The starting design is a 70-residue minibinder that rests two helices against bacterial 6,7-dimethyl-8-ribityllumazine synthase. All structures and binding changes described here are computed, not measured.

Target sequence: MTRTIEGSVESGGDDRYGIVAGRFNGFITESLLKGALDGLRRHGADEDRIDVVWVPGAFEIPLVARNMAASGRYGAVICLGCVIRGATPHFDYVAGEAANGIAAASRDTGVPVIFGVLTTENLEQAIERAGTKAGNRGWDAALAALEMADVMRKLGGPGGPGGPGGPGGPGGPGGPSRPGDPE

Starting binder: GSSYFSKEEEEKIIIDEMKYAAKQYSIIERLKKENKEDEDEDLEELLEKGLKEIAENYNNLVILLEELNQ

In silico complex, binder last:
Amino acid sequence: MTRTIEGSVESGGDDRYGIVAGRFNGFITESLLKGALDGLRRHGADEDRIDVVWVPGAFEIPLVARNMAASGRYGAVICLGCVIRGATPHFDYVAGEAANGIAAASRDTGVPVIFGVLTTENLEQAIERAGTKAGNRGWDAALAALEMADVMRKLGGPGGPGGPGGPGGPGGPGGPSRPGDPE
Amino acid sequence: GSSYFSKEEEEKIIIDEMKYAAKQYSIIERLKKENKEDEDEDLEELLEKGLKEIAENYNNLVILLEELNQ
Repeated sequence: MTRTIEGSVESGGDDRYGIVAGRFNGFITESLLKGALDGLRRHGADEDRIDVVWVPGAFEIPLVARNMAASGRYGAVICLGCVIRGATPHFDYVAGEAANGIAAASRDTGVPVIFGVLTTENLEQAIERAGTKAGNRGWDAALAALEMADVMRKLGGPGGPGGPGGPGGPGGPGGPSRPGDPE
Repeated sequence: GSSYFSKEEEEKIIIDEMKYAAKQYSIIERLKKENKEDEDEDLEELLEKGLKEIAENYNNLVILLEELNQ
């Protein structure tokens, strides 16, 4: 019988969420942040459980995201920013380094690090995806963060059932022990 | 601190950034005209913030260009 594990988009327990926001194209990123905060709040994560860190631009996002993820303080980290082709002669490198660094931060720490950075061909596309005609990428990133935090918890991430140090996991409180049970 | 670009290279970079900012400003002005038909309040707020940010960037580039040419 196939078992299916799906994450809820409701904030779990005492989970905290980190957000790293790039200031370059700041009016876009501010709109993404508004959407992300709204998404988190509407799904049970109030401001008291959210930390926002601003950085100069997309190049700096992976460093901070990795540090937040590695801290053990967050169930997920959300990365927000905007890279538009034509703003620099090296758009592909900046966008690619941000994407690769964000993915690596997640793989290296085992904590979900969500790519909510717009990488667009022009300003109009960025505006459309920042809370207008094409939705809000920041809202979508928040929902992904909530879902992934819950997926990881259900798979037995740090402190979860079956995970290291969690109930029933290696080094955690085992099942009931009675006098005479096998060791 | 020190720059690895010549004065002429720095001037060209600043001017190119000013041209880019002017282009983006005009794109936002067009989008604001188009939004008068839709009356999307969230879009209007975003576009107004964009005009302010781009204007500030442009003014900073003017200052940089003036300093370079002193």

On the binder's first helix, Y20 lies against target G86 and A87, Q24 against target L123, and I28 against target F27 and L123. Target E124 forms a salt bridge with binder R30, with binder L31 and E34 alongside. On the second helix, L43, L46 and L47 together cover target F27, I127 and T132, K49 pairs with target E30, and E53 hydrogen-bonds to the backbone of target G26 and F27.

Each variant is built from and compared with the reference, the best design so far. Residues belong to the binder unless labeled as the target's.

## Variant 1

L31->R replaces a leucine lying against target E124, G50->Y a glycine grazing target F27, and E53->L the glutamate bonded to the target backbone. Our model suggests that these swaps severely hinder recognition of the target. No reliable pose emerges, so lost hydrogen bonds and crowding at position 50 are only possible causes.

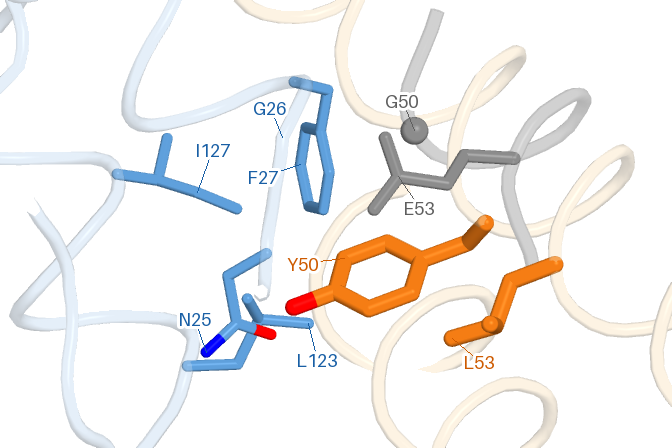
E53->L and G50->Y, overlaid on the reference pose, with old side chains gray, new ones orange, and target N25, G26, F27, L123 and I127 blue. Each close-up shows one of several predicted models, with close polar atoms joined by dashes; the text goes by what most predictions agree on, which may be fewer bonds.

## Variant 2

E45->P alters a second-helix residue that brushes target K34. Placed in the reference, the swap seems unfavorable to predicted binding. P45 makes no lasting target contact and, lacking a backbone amide hydrogen, probably disturbs the helix.

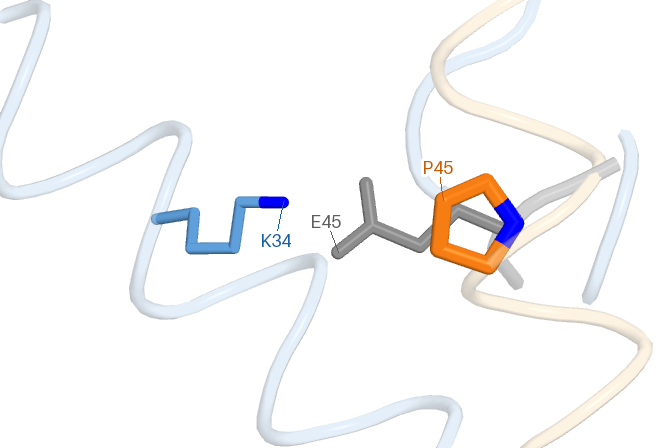
E45->P beside target K34.

## Variant 3

R30->L replaces the salt-bridge partner of target E124, and L43->I a leucine touching target T132. Predicted binding after these swaps is weaker. Neither new residue steadily touches the target, and K49 now sits near the like-charged target K34. Either lost contact could be responsible.

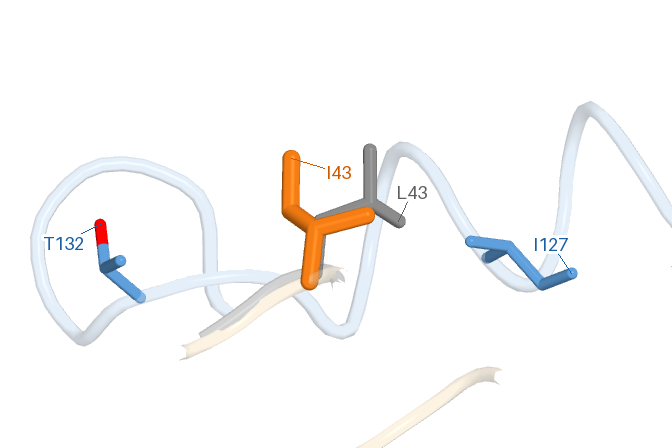
L43->I with target I127 and T132.

## Variant 4

L46->F, G50->M and E53->R all border target F27, with L46 also contacting target I127 and E53 bonding to the target backbone. Carrying these swaps, the binder is expected to attach far less firmly. Its placement is uncertain; bulkier side chains and a reversed charge may keep the second helix from seating.

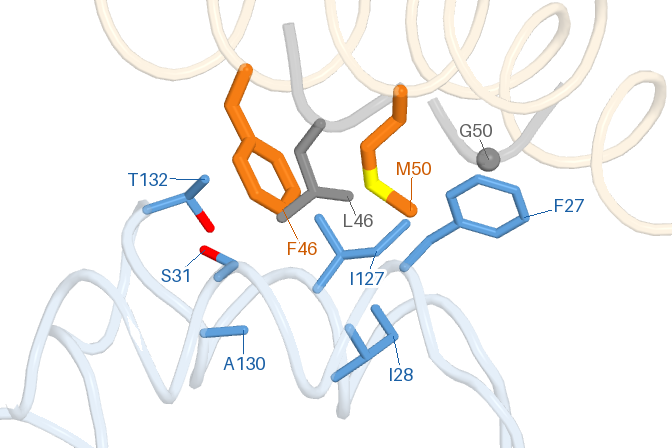
L46->F and G50->M with target F27, I28, S31, I127, A130 and T132.

## Variant 5

On the first helix, Y20->M replaces the ring against target G86 and A87, and I27->T a residue skimming target L123. With these swaps, the modelled association seems to improve, and both enter the reference. M20 touches target G86, T27 grazes target E124, and E53 gains contact with target N25. Slimmer side chains may let the binder settle better, although neither swap is tested alone.

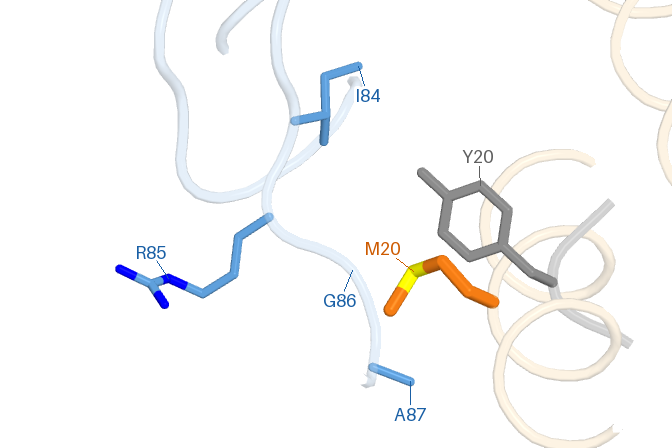
Y20->M with target I84, R85, G86 and A87.

## Variant 6

R30->H changes the arginine paired with target E124, and E53->K the backbone-bonding glutamate beside target N25, G26 and F27. Together they yield a much looser predicted binder. H30 loses the salt bridge and K53 the hydrogen bonds. New salt bridges, from K53 to target E30 and D38 to target K133, apparently cannot compensate.

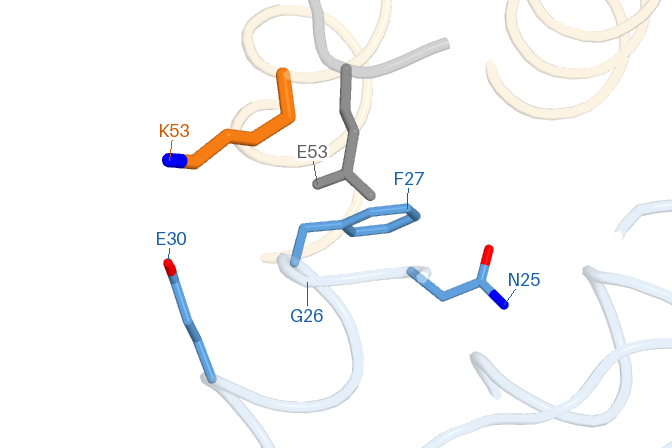
E53->K with target N25, G26, F27 and E30.

## Variant 7

E17->L alters a residue lightly touching target A87 and T88, while E53->Y replaces the carboxylate bonded to target G26 and F27. Our model suggests that the pair greatly hinders recognition. L17 finds no stable partner, and Y53 lies against target N25 and F27, bonding only to the former's backbone. Tyrosine is probably a poor substitute for a carboxylate at the exposed amides that begin a target helix.

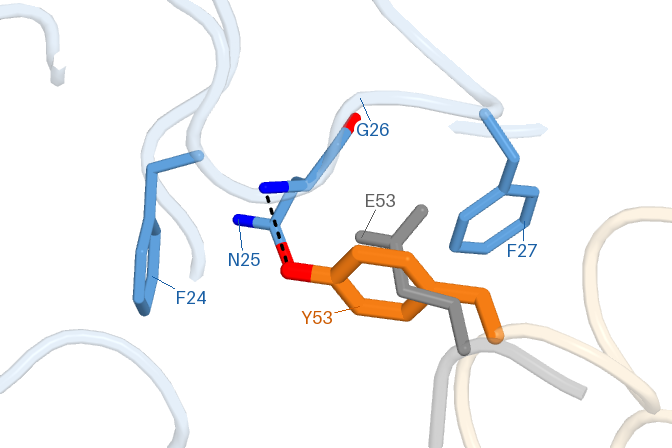
E53->Y with target F24, N25, G26 and F27.

## Variant 8

N57->R lengthens a second-helix residue that has no consistent target contact. In the reference, this swap seems favorable to computed binding, and it is carried forward. R57 rests on target F24 and hydrogen-bonds to target N25, suggesting that its reach extends the interface along this loop.

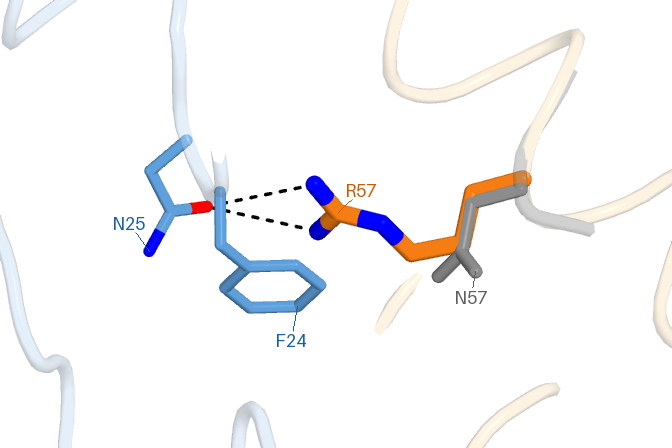
N57->R with target F24 and N25.

## Variant 9

I54->H replaces a side chain just within reach of target F27 and L123. Predicted binding after the swap is much weaker. H54 meets target F27, and the first helix gains contacts with target A87 and P89, but I28 leaves target F27 and R57 loses its bond to target N25. A polar ring at this hydrophobic spot may shift the whole binder.

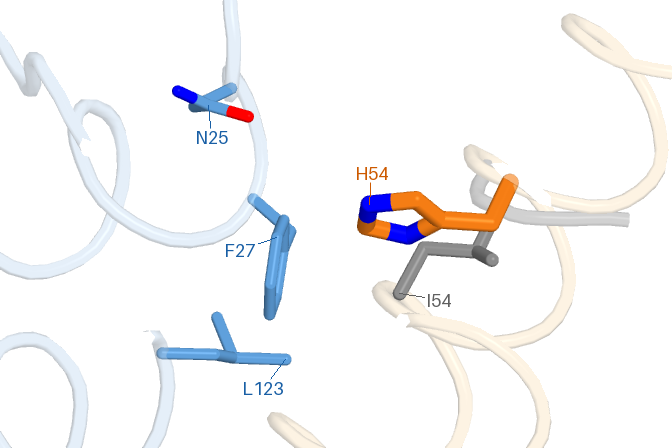
I54->H with target N25, F27 and L123.

## Variant 10

R30->N, E53->F and R57->V replace the respective partners of target E124, the target backbone from N25 to F27, and target F24 and N25. With all three, the binder is expected to attach much less firmly. N30 and V57 disengage, F53 touches target N25 and F27 without hydrogen bonds, and K49 loses target E30. Added packing by T27 and L47 seems unable to offset these polar losses.

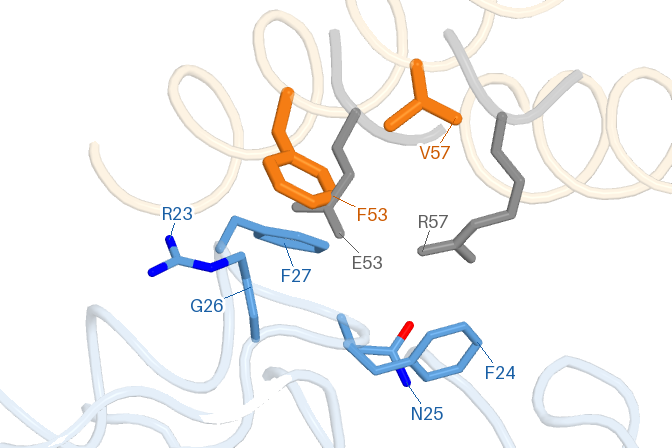
E53->F and R57->V with target residues R23 through F27.

## Variant 11

L51->K and K52->V change second-helix neighbors that make no sustained target contact. With these swaps, the modelled association seems to hold, and the reference is unchanged. Both new residues also stay off the target, which may explain the tolerance, although I28 loses contact with target F27.

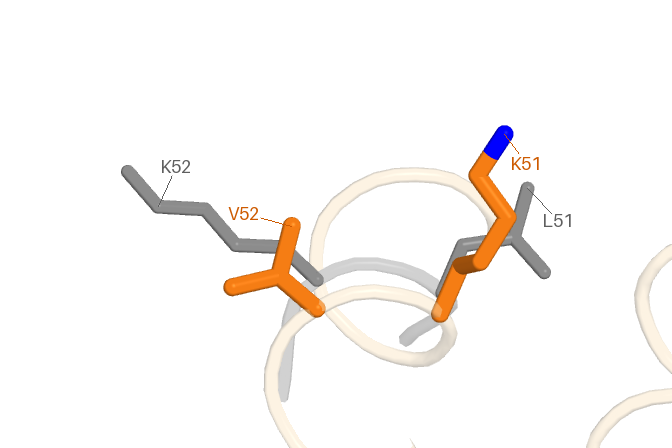
L51->K and K52->V, with no target residue near enough to draw.

## Variant 12

E45->D shortens a glutamate that, in the current reference, forms a salt bridge with target K34. The swap yields a binder predicted to be roughly equivalent, and it is not kept. D45 loses the bridge, which therefore appears to contribute little.

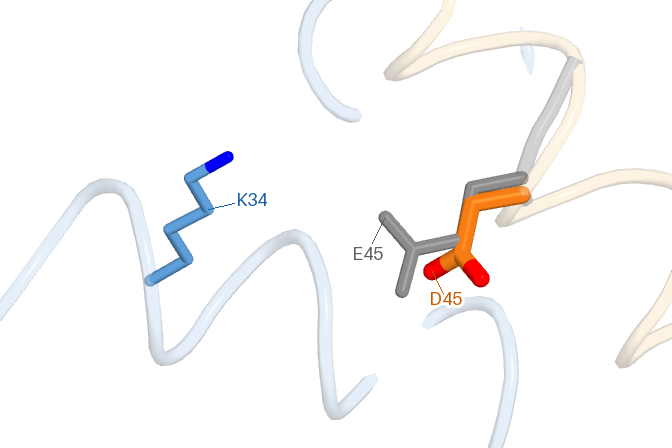
E45->D beside target K34.

## Variant 13

M20->K replaces the methionine against target G86, and L31->F a leucine now only grazing target E124 and I127. Our model suggests that these swaps strongly hinder recognition. F31 contacts target E124, I127 and E128, but K20 scarcely reaches target G86. On the second helix, E53 and R57 lose their bonds to target N25, and R57 leaves target F24. The new packing may come at the cost of displacing that helix.

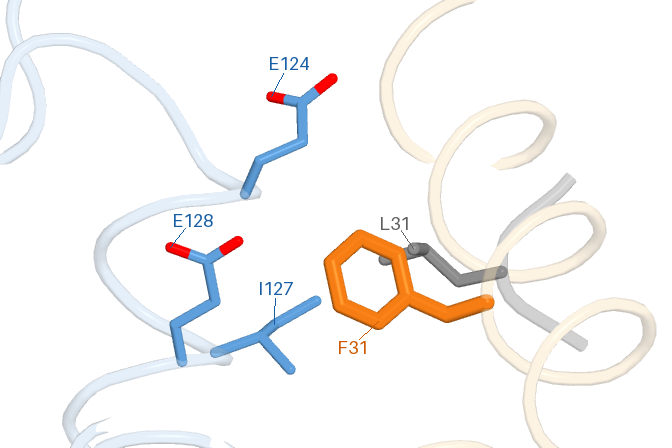
L31->F with target E124, I127 and E128.

## Variant 14

L46->Q alters the leucine on target F27 and I127, G50->V the glycine beside target F27, and R57->M the arginine on target F24 and N25. Placed in the reference, they seem highly unfavorable to predicted binding. With no dependable pose, contacts offer no explanation, though polarity at 46, bulk at 50 or a missing hydrogen-bond donor at 57 could contribute.

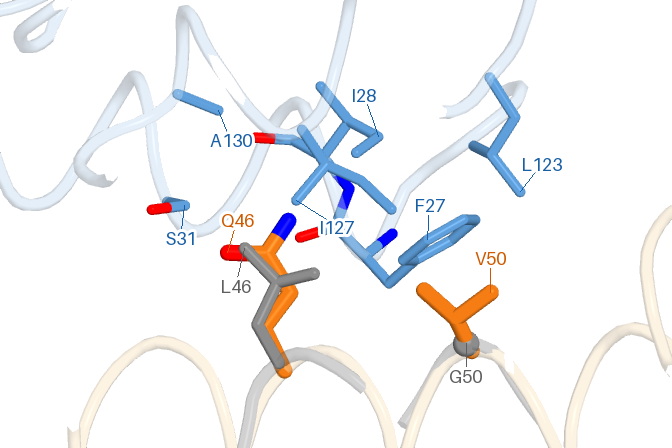
L46->Q and G50->V, overlaid on the reference pose, with target F27, I28, S31, L123, I127 and A130.

## Variant 15

E17->Q changes a residue brushing target T88, Q24->M one against target L123, and L46->M one against target F27 and I127. Predicted binding after these swaps is stronger, and all three are kept. Q17 bonds to the backbone of target G86 and touches target P89. M24 and M46 retain the earlier contacts and add target A87 and A130, respectively. Elsewhere, F5 reaches target H90, M20 target A87, and T27 target L123. Broader coverage probably helps, but no single swap can be credited.

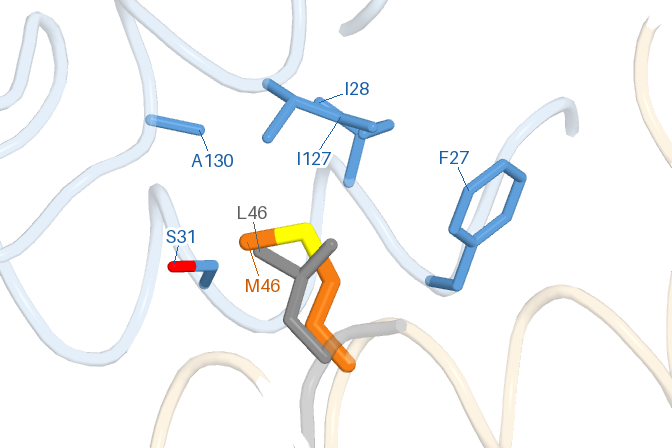
L46->M with target F27, I28, S31, I127 and A130.

## The final design and the target's preferences

Variant 15 is the best overall, with a confidently modelled interface and far better predicted binding than the start. It carries E17->Q, Y20->M, Q24->M, I27->T, L46->M and N57->R.

Final binder: GSSYFSKEEEEKIIIDQMKMAAKMYSTIERLKKENKEDEDEDLEEMLEKGLKEIAERYNNLVILLEELNQ

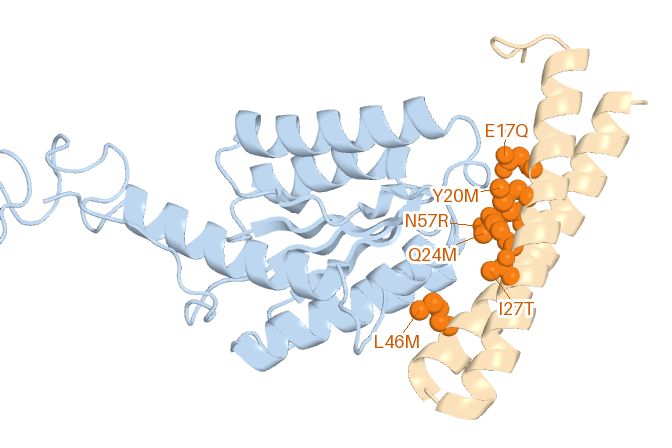
The final complex, with the target pale blue, the binder pale orange and side chains that differ from the start as orange spheres.

The predictions favor nonpolar side chains at binder positions 24, 28, 46 and 54, covering the patch formed by target F27, L123 and I127. Beside it, they favor glutamate at 53 for the target backbone from N25 to F27, and arginine at 57 for target F24 and N25. Arginine at 30 suits target E124, threonine at 27 fits against target L123 and E124, and glutamine at 17 and methionine at 20 suit the target loop around G86. Among these positions, only 54 and 57 are tested by single swaps.

The predictions disfavor proline at 45, histidine at 54, and every tested combination that replaces E53, R30 or L31 or enlarges G50. Positions 51 and 52 and the salt bridge from 45 appear more forgiving. Added contacts seem most useful when the hydrogen bonds from E53 and R57 stay intact.